# Recognizing a helical surface on nucleoside 2-deoxyribosyltransferase

A binder at this site must cover exposed hydrophobic side chains while accommodating the charges beside them, which are costly to strip of water. The target is nucleoside 2-deoxyribosyltransferase from Chloroflexota, and the binder is a three-helix miniprotein of 63 residues. All structures and effects on binding come from computational prediction, not measurement.

Target sequence: MKIFIAGIMQGSKKGKGIQEQDYRQIIRDAIKINHPDAEIVDPFSLFPNSVEYDDQRAKEVLFAMGAEAGSADVVIAYLPEASMGTALEIIRAYDNGKTIISISPMEENWVIRAVSAKIFPTLDEFCNWIQQAQLQEL

Starting binder: SRRERKERKLAELRRMAEEAGDDLFAEMVYALEVTSDELSDEEFDRYYDLLRRLYDQWKAAQQ

The predicted pose of the binder on its target:
């Protein structure tokens, strides 16, 4: 089973909501508890320095990560707020009929409700669920 | 022209995003716009149709 972690790339920004780098690691560790053989694709691990890329390279990475999301079996979308990169990854996965599980405080957001098989308001609730879930049954 | 058709579809989606007022839908429209030159006409139209269907679902739910 291939699982793609979609979400805001770690990086210092001027605004609030810069997450600890660790949400991707927290998600990975929680999945591995009950799905130890899952192939986890994390774009931050693949392109950790992407904020330094020129425009062309950044676009190539964006497109490649969208393709990886579209080829996964399950996408875990971390959405504390909207972002263009995560939006593209969701579009590509949804277009290909892939299962999307969203982690977002925007529980009433109509797009998230339309595309998601499951919505968890917090990372902790996702982690509690995934440790006992059977992803094949979604 | 095909380029003009793409621009009309993007303008349409931008109006839909403004009407719906949803940040994630707006980011989805923006994602299509910034990648449009790398997409074939067929791929572009498929994503346009998907965004249109999402919008139509939202519009129907407003009743």

Each variant is compared with the parent sequence, meaning the best design so far. Substitutions are always in the binder and are carried forward only where stated.

## E to Y at position 38

In helix 2, E38 touches target F63 and forms a salt bridge with target K59. Predicted binding is essentially unchanged. Y38 touches both, plus target E60, and hydrogen-bonds to target Q56, perhaps offsetting the lost ion pair.

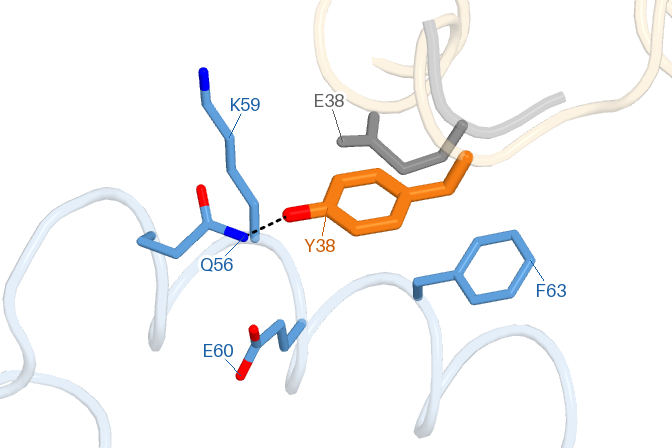
Position 38 changes from E (gray) to Y (orange) beside target Q56, K59, E60 and F63 (blue). Only one of the repeated predictions is pictured each time, with dashes for its possible hydrogen bonds; the description keeps to bonds found in a majority of the models.

## R to E at position 46

R46, in helix 3, forms a salt bridge with target D95. The variant is predicted to bind worse. E46 puts two carboxylates close together, probably turning attraction into repulsion.

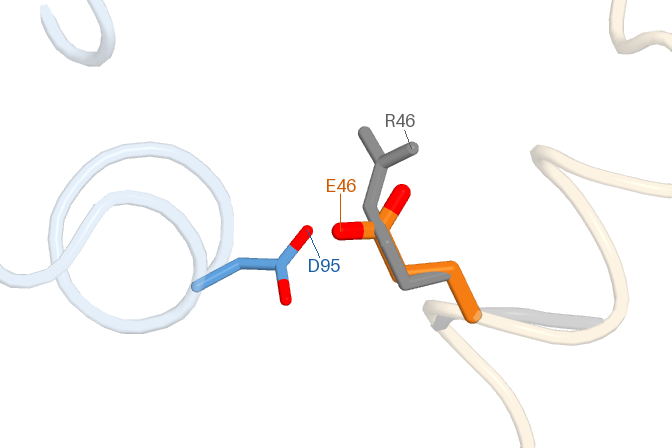
E46 replaces R46 near target D95.

## F to Y at position 25, M to W at 28, V to M at 34, L to Y at 50

F25 touches target W110 and V111, while M28 lies among target A87, I90, I91 and V111. V34 meets target M84, and L50 target Y94 and D95. The predicted effect is strongly negative. No reliable binding geometry emerges, so crowding by four larger side chains is only a conjecture.

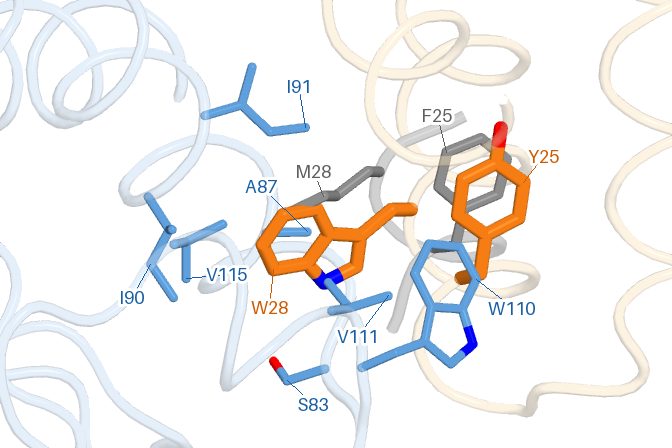
W28 and Y25 replace M28 and F25 near target I91 and W110.

## F to W at position 25, E to Q at 27, A to E at 31, L to R at 39

F25 contacts target W110, E27 hydrogen-bonds to the target M84 backbone, A31 faces target L88, and loop residue L39 touches target F63. Predicted binding worsens. W25 and R39 keep their partners, Q27 bonds to the target S83 backbone, and E31 to that of A87 and L88. These bonds may not repay the cost of burying a carboxylate.

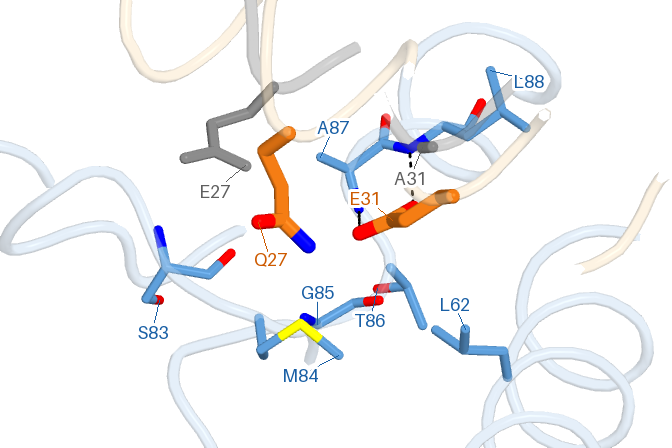
Q27 and E31 replace E27 and A31 near target S83, A87 and L88.

## E to W at position 27, L to F at 50

E27 lies along target A82, S83 and M84, and L50 against target Y94 and D95. This pair is predicted to bind worse. W27 loses the backbone hydrogen bond, and F50 shifts toward target I91 and V115. Either change could be responsible.

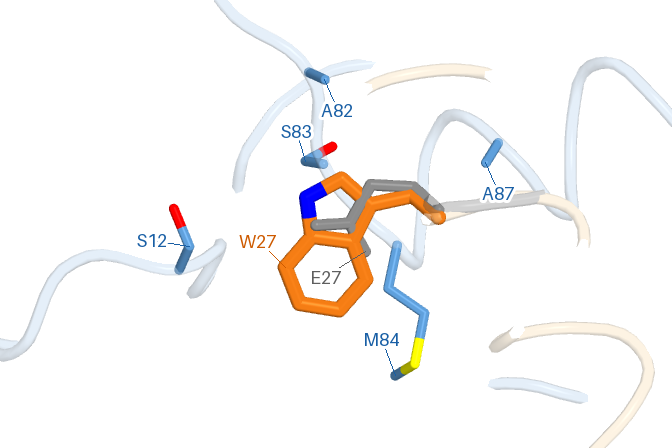
W27 replaces E27 beside target A82, S83 and M84.

## F to R at position 25, V to K at 34, R to N at 46, Q to F at 57

F25 and V34 cover target W110 and M84, R46 pairs with target D95, and Q57 grazes target A114. The variant is predicted to bind much worse. Its placement is uncertain, but putting charges on nonpolar surface while removing a salt bridge is plausibly costly.

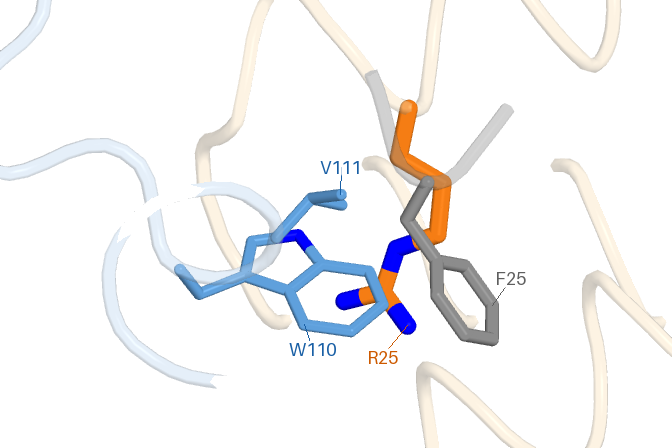
R25 replaces F25 near target W110 and V111.

## L to V at position 24, E to W at 27, E to Y at 38, W to I at 58

L24 nestles among target A82, A87, V111 and I112. E27, E38 and W58 meet target M84, K59 and W110, respectively. Together the substitutions have a negative predicted effect. The new contacts cannot be assigned reliably, though smaller residues at 24 and 58 might cover less hydrophobic surface.

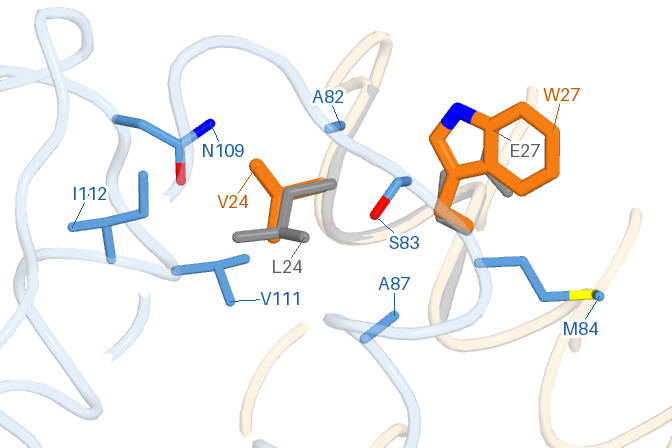
V24 and W27 replace L24 and E27 near target M84 and V111.

## E to W at position 38

E38 pairs with target K59 beside target F63. The predicted effect is neutral. W38 rests on target E60 and F63, suggesting that aromatic contact can stand in for the salt bridge.

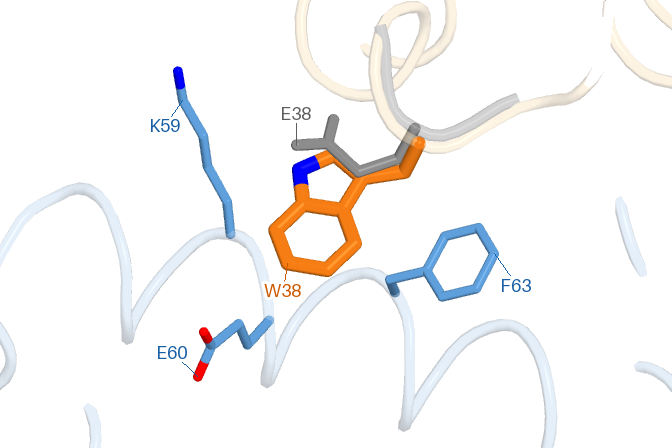
W38 replaces E38 beside target K59, E60 and F63.

## A to F at position 31

A31 points its methyl group from helix 2 toward target L88. With phenylalanine, the design is predicted to bind worse. F31 adds target M84, but binder V34 loses that residue and binder Y47 loses target D95, as though the ring props the surfaces apart.

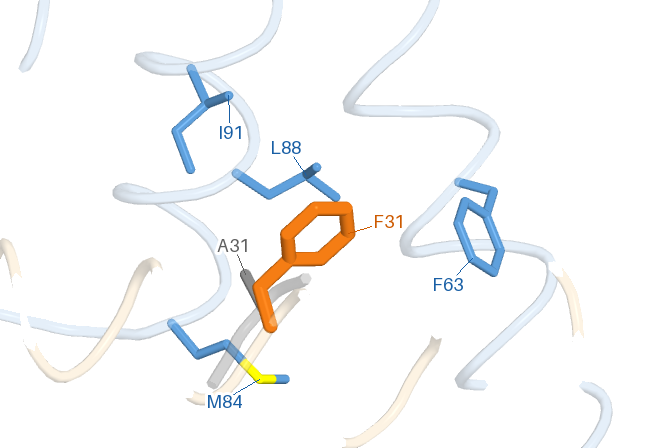
F31 replaces A31 near target M84 and L88.

## L to V at position 24

L24, early in helix 2, contacts target A82, A87, V111 and I112. Predicted binding stays about level. V24 exchanges the first two for target M106 and N109, apparently an even trade.

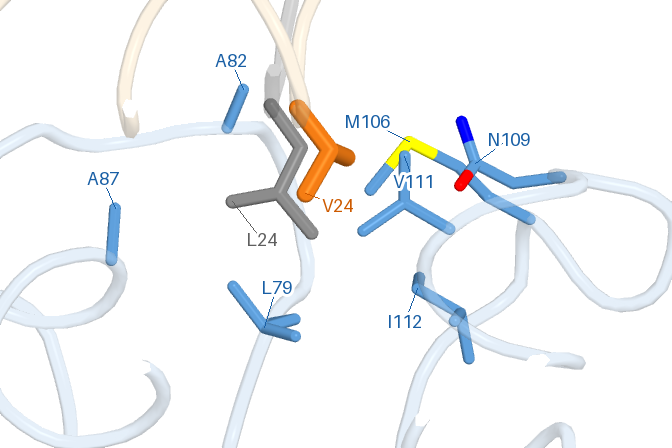
V24 replaces L24 among target M106, N109, V111 and I112.

## E to Q at position 7, L to T at 50

E7, in helix 1, has no steady partner on the target, while L50 touches target Y94 and D95. The variant is predicted to bind much better and becomes the parent sequence.

Q7 still makes no steady contact, and T50 meets target I91 and Y94. Binder E43 gains a salt bridge to target R92, R46 a hydrogen bond to target N96, and T35 contact with target L62, although binder E27 and Y47 lose hydrogen bonds. The smaller threonine may let helix 3 settle differently, but neither substitution is tested alone.

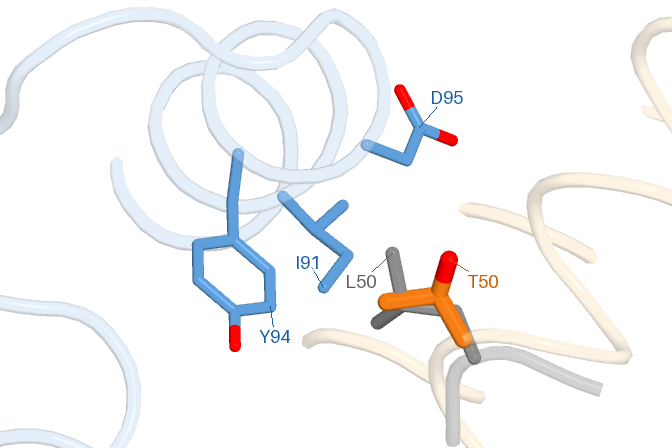
T50 replaces L50 beside target I91, Y94 and D95.

## L to F at position 39

From the loop after helix 2, L39 touches target F63. The predicted effect is positive, and the substitution is kept. F39 reaches both target F63 and R92, while binder E38 gains a hydrogen bond to target Q56. A flat ring plausibly suits these aromatic and cationic neighbors, at least in this background.

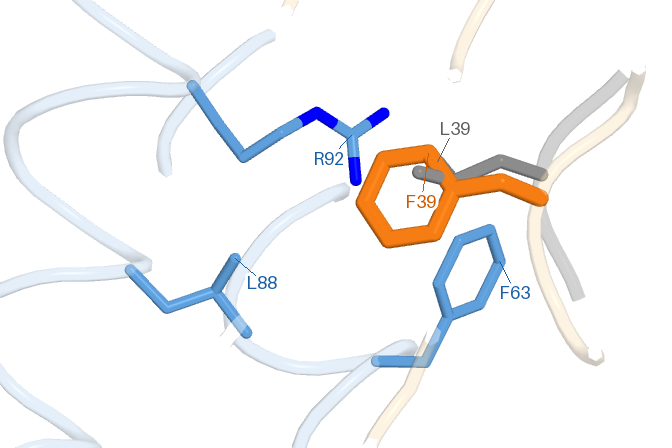
F39 replaces L39 near target F63 and R92.

## M to I at position 28, E to M at 38, F to Q at 39, R to Y at 46

M28 sits in the hydrophobic cluster around target I90, E38 and F39 touch target F63, and R46 engages target D95 and N96. Predicted binding is much worse. Although M38 adds target K59 and E60, I28 loses target I90 and V111, Q39 loses target R92, and Y46 only brushes target D95. Several losses probably combine.

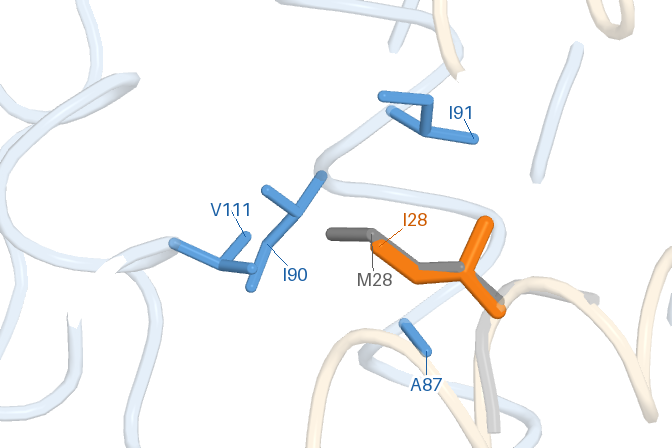
I28 replaces M28 among target A87, I90, I91 and V111.

## F to Y at position 25, T to V at 35, E to Y at 38, Y to L at 47

F25 covers target W110 and V111, T35 touches target L62, E38 bonds to target Q56, and Y47 spans target L88, I91 and R92. This variant is predicted to bind better, and all four substitutions are carried forward.

Y25 keeps its partners, V35 adds target F63, Y38 adds target K59 and E60, and L47 trades target L88 for D95. Broader nonpolar contact may outweigh the loss of binder E43's salt bridge, but the gain belongs to the set.

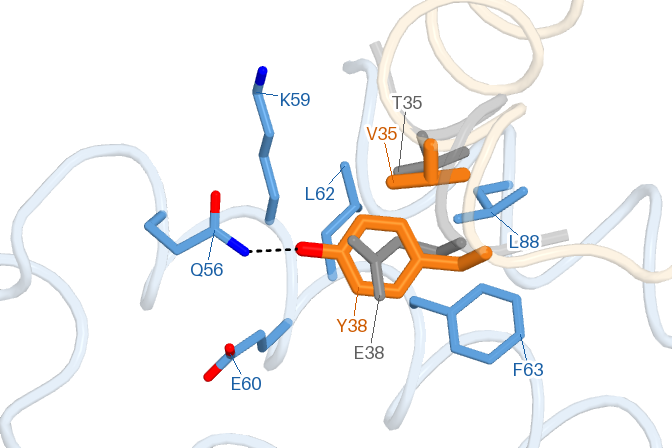
Y38 and V35 replace E38 and T35 near target Q56, L62 and F63.

## Y to F at position 25, V to T at 35, F to L at 39, L to Y at 47

Y25 lies against target W110, V35 against target L62 and F63, and both F39 and L47 against target R92. Restoring the starting residues has a negative predicted effect. F25 and T35 keep the same partners, L39 loses target R92, and Y47 returns to target L88. These modest shifts single out no cause.

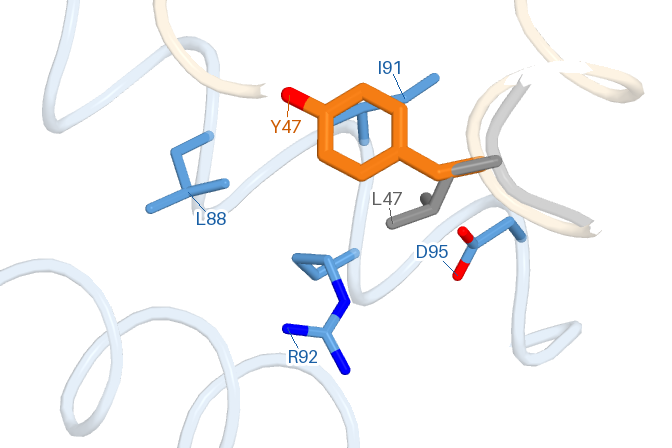
Y47 replaces L47 near target L88, I91 and R92.

## E to F at position 43

E43, in helix 3, has no steady target contact in this parent sequence. The variant is predicted to bind worse. F43 reaches target R92, but binder L47 loses target I91, so the added contact may displace a more useful one.

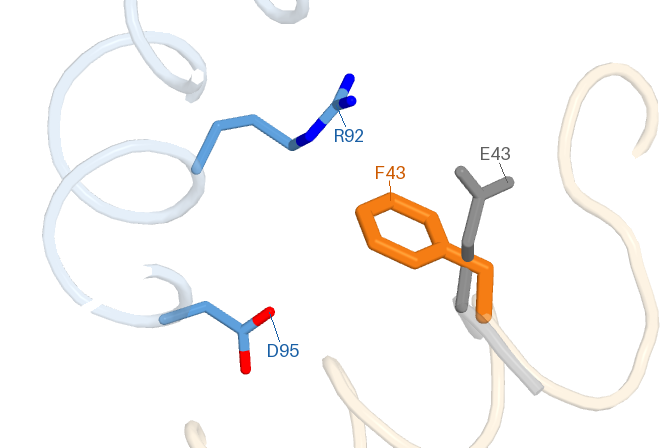
F43 replaces E43 near target R92 and D95.

## D to I at position 23, T to N at 50

D23 grazes target A82, while T50 now touches target Y94 and hydrogen-bonds to target D95. The predicted effect is negative. I23 rests on target A82, and N50 keeps only the hydrogen bond. Losing threonine's methyl group may matter, though position 23 could also contribute.

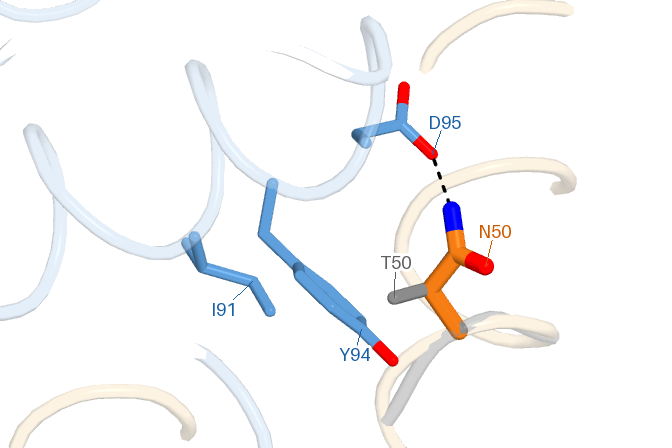
N50 replaces T50 beside target Y94 and D95.

## E to L at position 27, A to I at 31, E to Q at 43, L to K at 47

E27 and A31 touch target M84, E43 lacks a steady partner, and L47 covers target I91, R92 and D95. The combination is predicted to bind much worse. L27 and Q43 leave their contacts unchanged. I31 reaches target L62 as binder V34 and V35 lose contacts, and K47 pairs with target D95 but approaches the positive target R92. Crowding and repulsion are both plausible.

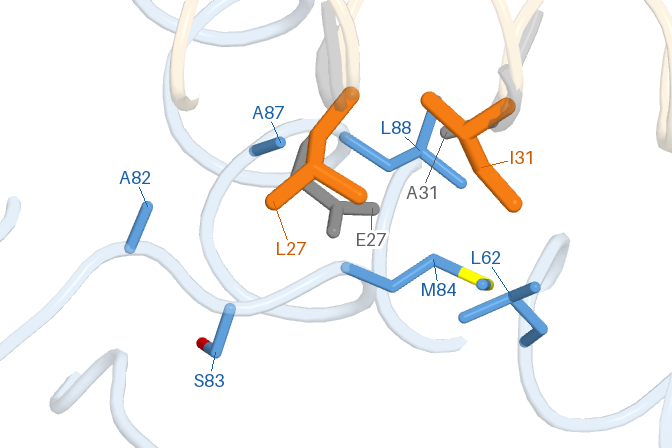
L27 and I31 replace E27 and A31 near target L62, M84 and L88.

## D to N at position 22, F to L at 39

Loop residue D22 hydrogen-bonds to target N109 and touches target W110, while F39 spans target F63 and R92. Predicted binding barely changes, so the parent sequence stands. N22 adds target V111, and L39 loses target R92. New bonds from binder D23 to target N109 and binder E43 to target R92 may compensate.

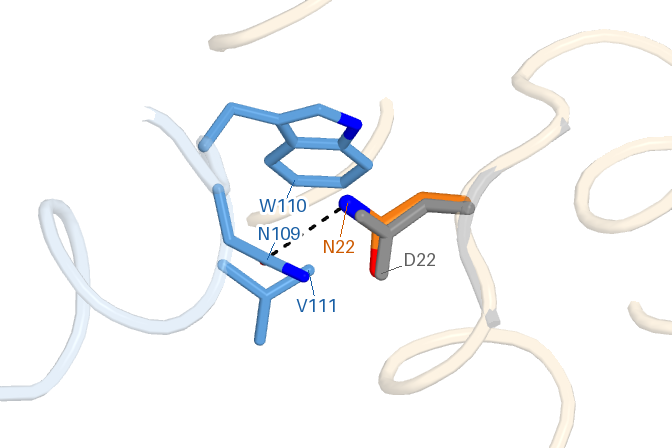
N22 replaces D22 near target N109, W110 and V111.

## What the target asks of a binder

The best design carries Q7, Y25, V35, Y38, F39, L47 and T50. It is predicted to bind much better than the starting binder, with a confidently modelled interface.

Final binder: SRRERKQRKLAELRRMAEEAGDDLYAEMVYALEVVSDYFSDEEFDRLYDTLRRLYDQWKAAQQ

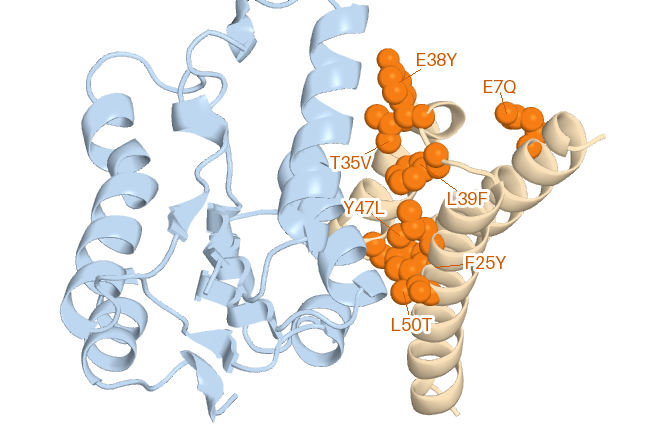
The final complex shows the target in pale blue, the binder in pale orange and substituted side chains as orange spheres.

The predictions favor a hydrophobic face on helix 2. Binder positions 24, 25 and 28 cover the surface around target A87, I91, W110 and V111 with an aliphatic residue, an aromatic ring and a flexible methionine, while position 31 stays small. Near target F63, binder V35, Y38 and F39 work as a group, although position 38 is tolerant.

On helix 3, the predictions favor arginine at 46 opposite target D95 and, in the combinations tried, leucine at 47 and compact threonine at 50. They disfavor an acid at 46 and phenylalanine at 31 or 43. Less directly, they argue against charges at the nonpolar contact positions 25, 31, 34 and 47, and against new contacts gained at a neighbor's expense.